Engineer: The target is an ArsR family transcriptional regulator from Nitrososphaerota. The site is a strand near its N-terminus and the helices beside it, and the binder is a 65-residue minibinder.

Target sequence: MSMEELKVTIRYGDLEMSFSGPPEAVYRQIIAFIEKTLPAYSLARKIAFNMDLKDLLEAFSEVFAYDAQEGLFLKISLSQLKSVSDQILLLALRKYLEHKLGRIEAPNISPGELEAALPAKKKTIMNNLTKLVQLELLKRLDRGDYTITPLGVKYLVDKFSKKGSAGEVEQG

Starting binder: HPFPDDRVEELEIEARRRNAQGREVVKRIRFYLTENGLFSPDGRPVSPEEFHRFLLEFFIEILSQ

Predicted starting complex, target first:
């Protein structure tokens, strides 16, 4: 099997970096470079921390309802979401909000809790957890639990605002 | 550009390869990188998941030519 050679050049202000090699290796190098070396991109992943609890509850008022005795519960069926990743993120968000409301000790969700709440098979759940950590929408904790990140919160806010966006692809 | 803040920096990603016909194929994709995040050329925010998807699609496109 012949190896494909791909050269990618990243330009940002006065910075120019080139990566060459097999496409999968180059892809990983570019992701690492943008996420670790470009400080504005790394900073942008923290921006969702600035939404206060009131704003978050209002943003998700079509998704969650609050009961003084039972706390946050879903107004929608998780099956209405097409993506297992979105289902995982929404459950993780619920734990985060419950923690901020002072109803639980920690904003963590376990793989066991996800298996109990979701119809998807364990393998599918675990594959999606790995993807969500790679995308930094979830953070894996030392004890094997997960918590939603500020970027994960922002992702869900954007999704339930009925605005999705796609980057432009341009050929020069 | 579409942003009122003059501190916006353009991020350009350029891919080059030689295809099966021996021709050099070049493609480019651009974003704006700000302290408030990554944005598409039309000024819409780009999530990390969307960025990874767009980058993957960009790679598939260049490799298919």
């Amino acid at each position: 099997m012949s190896m494909e050679e791909l050269k990618v050049t990243i330009r940002y202000g006065d910075l120019e970096m080139s990566f060459s090699g097999p496409p999968e290796a180059v892809y990983r190098q570019i992701i690492a470079f943008i996420e670790k070396t470009l400080p504005a991109y790394s900073l942008a992943r923290k921006i969702a921390f600035n939404m206060d609890l009131k704003d978050l509850l209002e943003a998700f008022s079509e998704v969650f309802a609050y009961d003084a005795q039972e706390g946050l519960f879903l107004k929608i069926s998780l099956s209405q979401l097409k993506s297992v990743s979105d289902q995982i993120l929404l459950l993780a968000l619920r734990k985060y909000l419950e923690h901020k409301l002072g109803r639980i000790e920690a904003p963590n969700i376990s793989p066991g809790e996800l298996e109990a709440a979701l119809p998807a098979k364990k393998k599918t759940i675990m594959n999606n957890l790995t993807k969500l950590v790679q995308l930094e929408l979830l953070k894996r904790l030392d004890r094997g639990d997960y918590t939603i990140t500020p970027l994960g919160v922002k992702y869900l806010v954007d999704k339930f605002s009925k605005k999705g966006s796609a980057g432009e692809v341009e050929q020069g | 550009h579409p942003f009122p803040d003059d501190r916006v920096e353009e991020l350009e990603i350029e891919a080059r390869r030689r295809n099966a016909q021996g021709r050099e194929v070049v493609k480019r994709i651009r974003f704006y990188l700000t302290e408030n995040g990554l944005f598409s050329p039309d000024g819409r925010p780009v999530s990390p998941e969307e960025f990874h998807r767009f980058l993957l699609e960009f790679f598939i496109e260049i490799l298919s030519q």

Analyst: Every structure and every change in binding here is a prediction, with nothing measured. At the start, the binder's first strand pairs with the target's, through backbone hydrogen bonds from binder Glu12, Glu14 and Arg16 to target Arg11, Thr9 and Lys7. The binder's helix covers a hydrophobic surface that includes target Tyr27, Ile30 and Ile34. Each variant is compared with its parent, the best design so far.

Engineer: Does Phe51Leu, in the binder's helix, weaken or strengthen its grip?

Analyst: It strengthens the predicted grip and is carried forward. Phe51 rests on target Ile34, whereas the smaller leucine meets target Tyr41 in a shifted pose. Binder Glu10 gains a backbone hydrogen bond with target Gly13, and binder Leu38 one to target Tyr41, though binder Leu55 leaves target Tyr27 and Ile31. Less bulk may let the binder settle where the strands pair further.

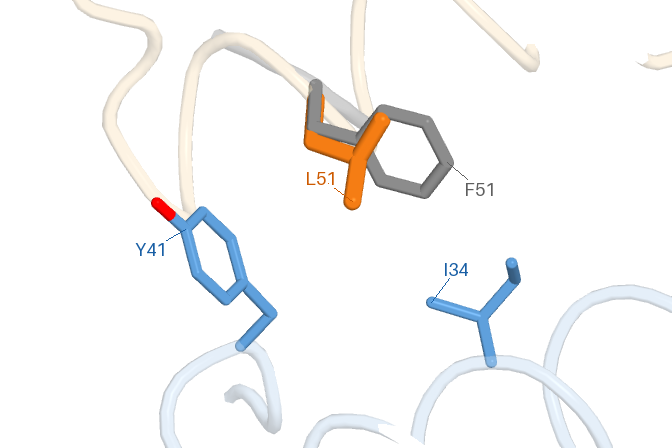
Phe51Leu beside target Ile34 and Tyr41, with the old side chain gray, the new one orange and target residues blue. Each close-up shows one of several predicted models, with close polar atoms joined by dashes; the text counts only contacts that most of the models share.

Engineer: What is the expected effect of Ala15Pro together with Leu63Phe?

Analyst: They are expected to diminish binding greatly, so the parent stays. Binder Ala15 only grazes the target strand, while Leu63 lies against target Pro23, Phe49 and Lys54. The variant cannot be placed reliably, so its contacts are unknown. Proline may distort the strand, or phenylalanine may crowd the end of the helix.

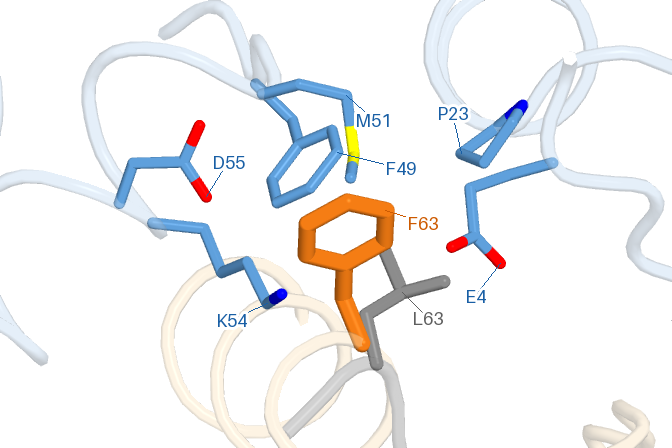
Leu63Phe laid onto the parent's pose, with target Glu4, Pro23, Phe49, Met51, Lys54 and Asp55.

Engineer: Does Glu50Gly give the target a stronger partner than the parent?

Analyst: No, a weaker one in the prediction. Neither residue keeps a steady hold on the target, yet the pose moves and the bond from binder Glu10 to target Gly13 is lost. Glycine's flexibility may loosen the binder's helix, which would be an indirect cost.

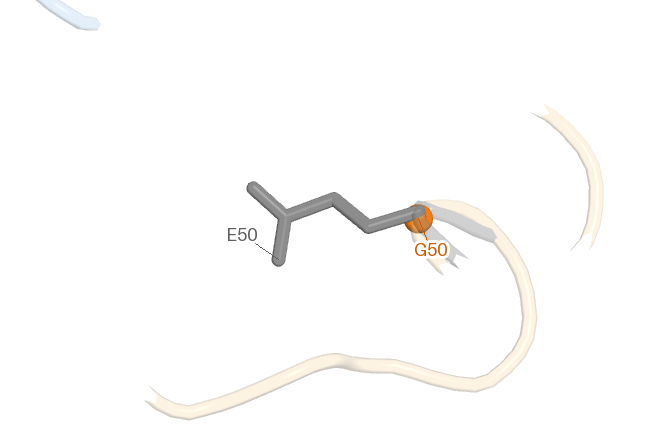
Glu50Gly, with no target residue near enough to draw.

Engineer: Do Glu10Pro and His52Gln make this a weaker binder?

Analyst: Yes, it is modelled as weaker. Proline has no amide hydrogen to donate, and position 10 loses its backbone bond with target Gly13. In the helix, His52 touches target Ile31 and Leu43 and bonds to the backbone of Tyr41. In a shifted pose, Gln52 keeps Ile31 but bonds with target Tyr27 and Glu35. Lost strand pairing is a plausible cause, but this variant cannot separate the substitutions.

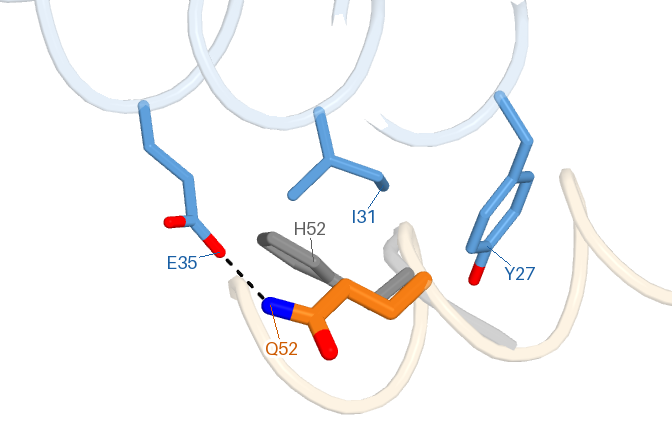
His52Gln with target Tyr27, Ile31 and Glu35.

Engineer: Does Leu63Asp loosen or tighten the grip?

Analyst: It loosens the computed grip sharply. The leucine's packing against target Pro23, Phe49 and Lys54 gives way to a salt bridge with target Lys131, and the helix finds different neighbours. The new charge pair apparently cannot repay the loss of hydrophobic contact.

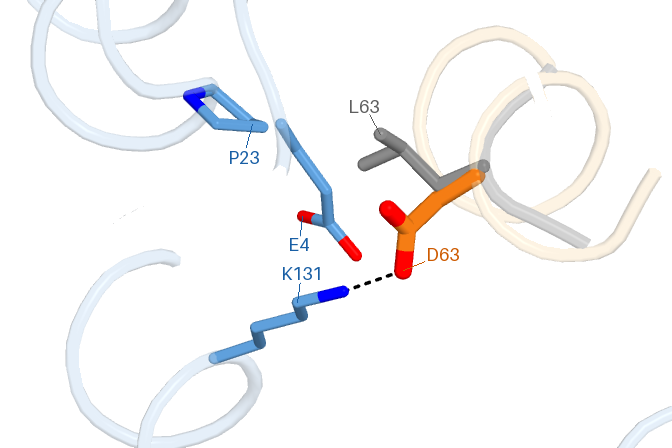
Leu63Asp with target Glu4, Pro23 and Lys131.

Engineer: What should Glu10Tyr do to binding?

Analyst: It is expected to have essentially no effect, and the parent stays. Tyrosine makes the same backbone hydrogen bond with target Gly13 as glutamate does, which suggests that this position works through its main chain.

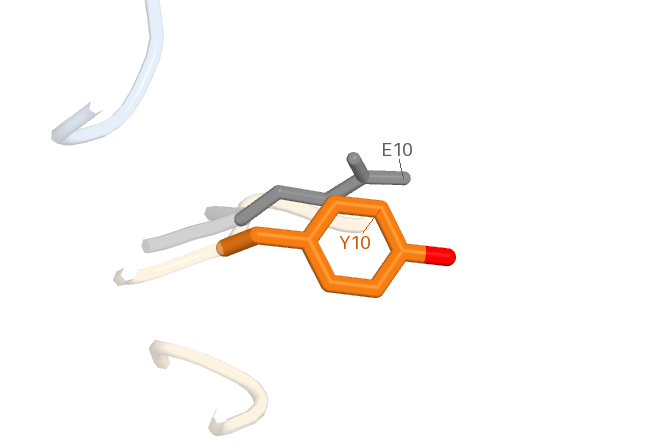
Glu10Tyr, with no target residue close enough to show.

Engineer: Does the target get a stronger partner with Ile13Pro?

Analyst: No, the predicted partner is weaker. Both residues touch target Ile10, but the pose shifts and binder Arg30 comes near target Arg11, a like charge. Proline probably fits poorly in the middle of the pairing strand.

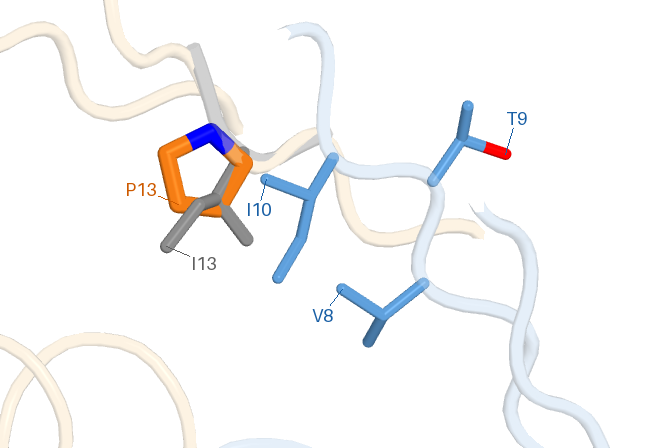
Ile13Pro with target Val8, Thr9 and Ile10.

Engineer: Is the binder weaker with Ile13Phe?

Analyst: It is predicted to be stronger, in fact, and becomes the parent. Isoleucine reaches only target Ile10, while phenylalanine spans target Val8, Ile10 and Ile30. Binder Leu51 also picks up target Ile34. The larger ring seems to fill hydrophobic space between the target's strand and helix.

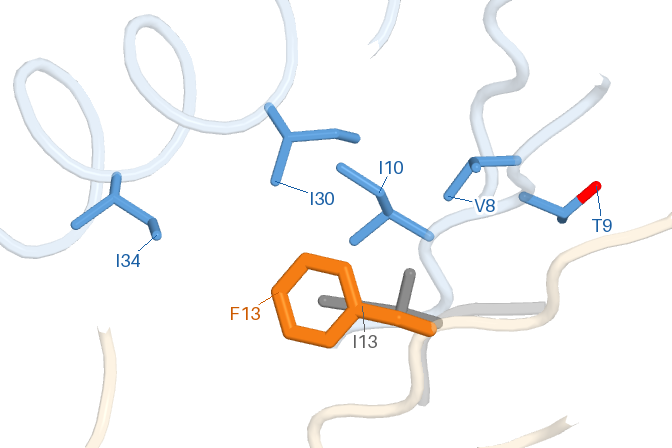
Ile13Phe with target Val8, Thr9, Ile10, Ile30 and Ile34.

Engineer: Does Glu9Lys weaken or strengthen the hold on the target?

Analyst: Neither, the modelled hold is essentially unchanged, so Glu9 stays. Both side chains lie against target Tyr12, and lysine also touches Gly13. Neither forms a salt bridge with the target, which may be why reversing the charge matters so little.

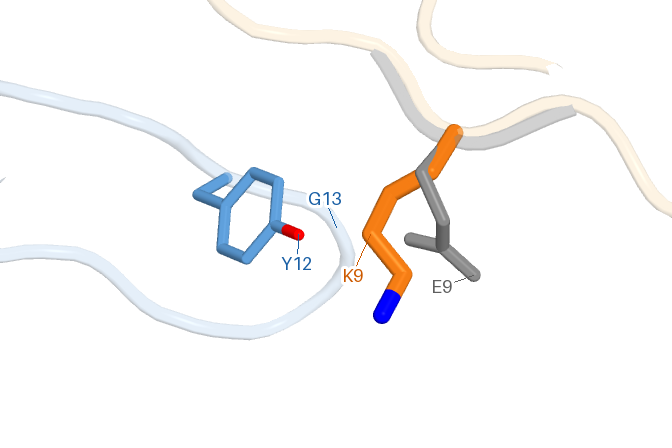
Glu9Lys with target Tyr12 and Gly13.

Engineer: What effect is expected from Arg16Ala?

Analyst: No real change in binding is expected, and it is not adopted. Alanine preserves the backbone hydrogen bond with target Lys7, so the long arginine side chain appears dispensable.

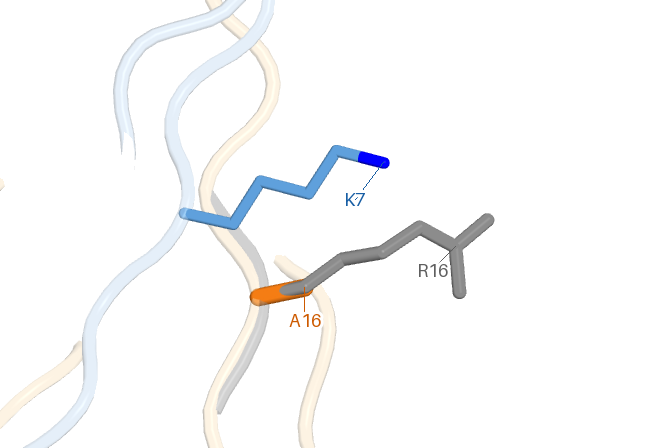
Arg16Ala with target Lys7.

Engineer: Does His52Gln alone make a stronger partner than the parent?

Analyst: No, an equivalent one by prediction, so histidine stays. Glutamine keeps target Leu43, and trades Ile31 and the bond to Tyr41 for hydrogen bonds to target Tyr27 and the backbone of Ala44. That points toward Glu10Pro as the burden in the earlier pair, although the parent differs.

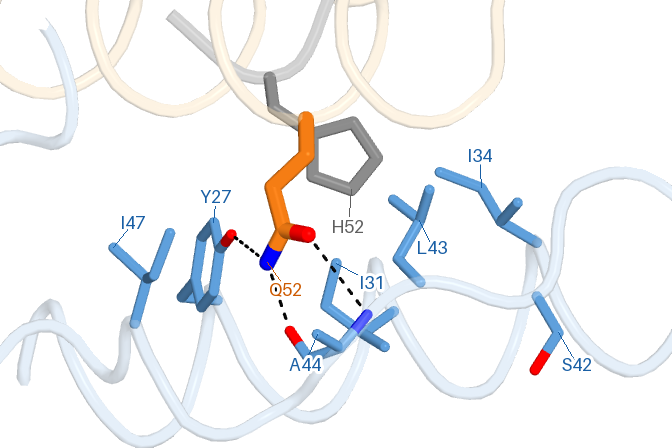
His52Gln with target Tyr27, Ile31, Ile34, Ser42, Leu43, Ala44 and Ile47.

Engineer: Do Ser47Ile and Glu57Asp make the binder weaker?

Analyst: Yes, it is computed to be weaker. Binder position 47, in a loop, only brushes the target either way. In the helix, Glu57 reaches target Tyr66, while the shorter aspartate has no lasting contact. The pose shifts, losing backbone bonds to target Gly13 and Tyr41. Either substitution could be responsible.

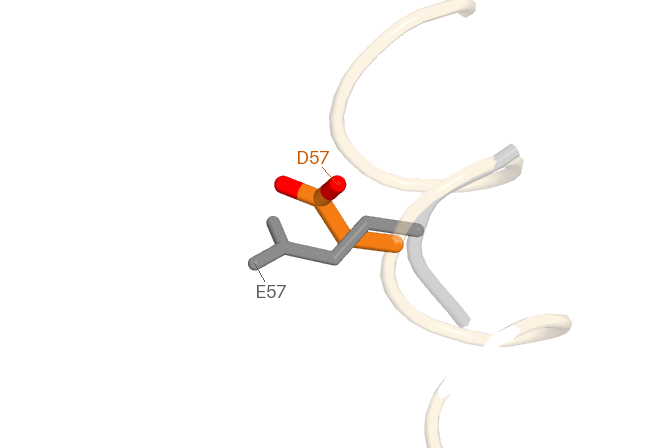
Glu57Asp, with no target residue within drawing range.

Engineer: On the present parent, does Leu63Asp weaken or strengthen the grip?

Analyst: It weakens the predicted grip. The contacts with target Pro23, Phe49 and Lys54 vanish again, and this time aspartate finds no stable partner. A loss on both parents suggests that a short, charged side chain suits this patch poorly.

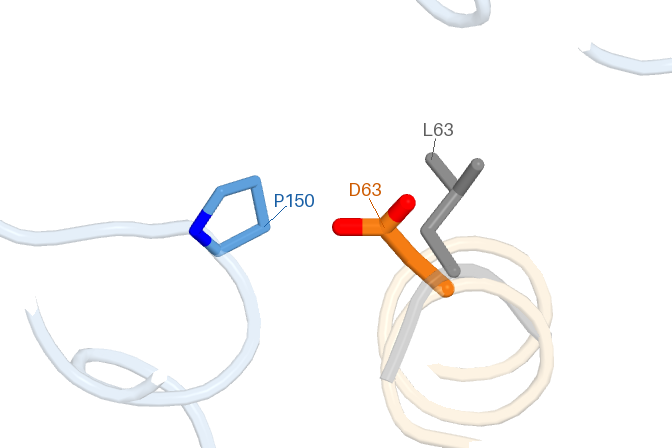
Leu63Asp with target Pro150.

Engineer: What is the expected effect of Leu33Lys with Gly43Glu?

Analyst: They are expected to enhance binding, and both enter the parent. Lys33, on the binder's second strand, touches target Tyr12 and Leu38 as leucine does, while loop position 43 has no steady contact before or after. The pose shifts, bringing binder Arg53, Glu57 and Phe59 against target Asp158, Tyr155 and Leu135, respectively. Contacts at the substituted positions do not explain the gain, and neither substitution can be credited alone.

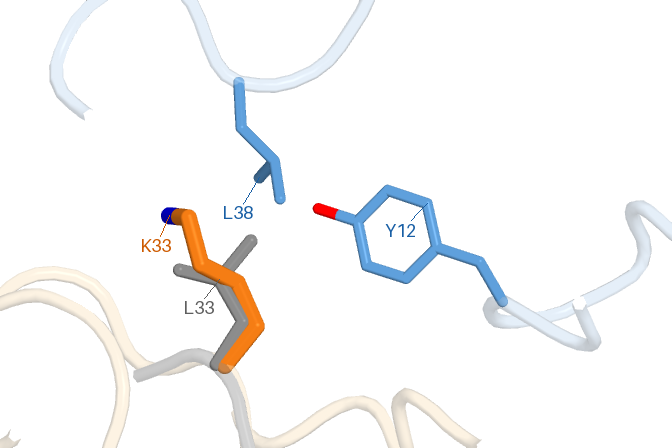
Leu33Lys with target Tyr12 and Leu38.

Engineer: Do Lys33Ser and Pro48Asn give the target a stronger partner?

Analyst: No, a far weaker one as modelled. Serine hydrogen-bonds to target Tyr12 but no longer reaches target Leu38. Asn48 keeps the proline's contact with target Tyr41 and adds a bond to the backbone of Ala40, while binder His52 leaves target Leu43. Lost packing may outweigh the new bonds, or proline may help set the start of the helix.

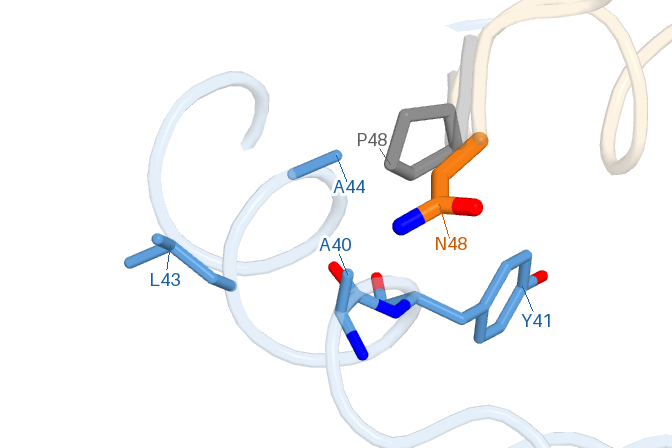
Pro48Asn with target Ala40, Tyr41, Leu43 and Ala44.

Engineer: Is this a weaker binder with Glu12Pro and Phe54Met?

Analyst: Yes, it is predicted to be much weaker. Pro12 retains a backbone bond with target Arg11, but that arginine loses its salt bridges to binder positions 12 and 14, and the pairing with target Gly13 goes too. Phe54 rests on target Ser165 and Ala166, whereas methionine holds nothing steadily. Both strand and helix lose contacts, so the cost may be shared.

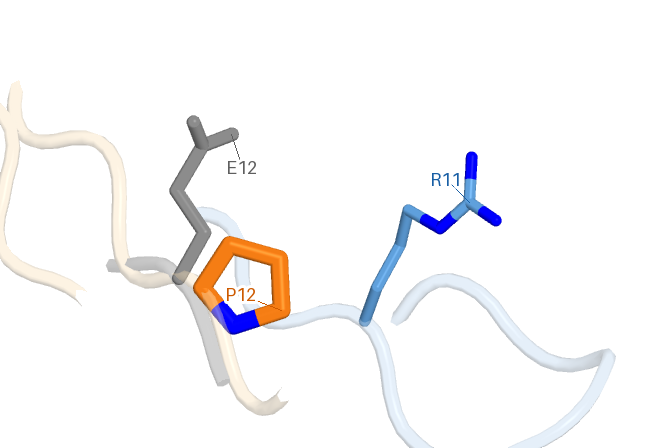
Glu12Pro with target Arg11.

Engineer: Which design comes out best overall?

Analyst: The one carrying Phe51Leu, Ile13Phe, Leu33Lys and Gly43Glu. It is predicted to bind far better than the start, and its interface is modelled with confidence.

Final binder: HPFPDDRVEELEFEARRRNAQGREVVKRIRFYKTENGLFSPDERPVSPEELHRFLLEFFIEILSQ

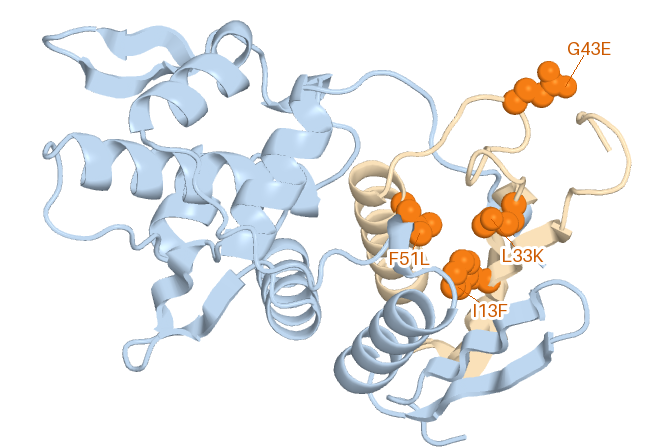
The final complex, with the target pale blue, the binder pale orange and side chains that differ from the start as orange spheres.

Engineer: What does this target want from a binder?

Analyst: The predictions favor a regular strand whose positions 10, 12, 14 and 16 pair with target Gly13, Arg11, Thr9 and Lys7, with glutamates beside Arg11. Positions 9, 10 and 16 tolerate the very different side chains tried there, proline at 10 aside. Position 13 does best with an aromatic ring reaching target Val8, Ile10 and Ile30.

On the binder's helix, they favor leucine over phenylalanine at 51, against target Ile34 and Tyr41, and leucine at 63 beside target Pro23. Binder Leu56 and Phe59 also cover target Tyr27, though no variant tests them, and position 52 accepts histidine or glutamine. Lys33 with Glu43 is favored as a pair, and the case for keeping Glu12, Pro48 and Phe54 likewise rests on paired substitutions.

The predictions argue against proline in the pairing strand, glycine at helix position 50 and aspartate at 63. They also caution against giving up hydrophobic packing for a new hydrogen bond or salt bridge.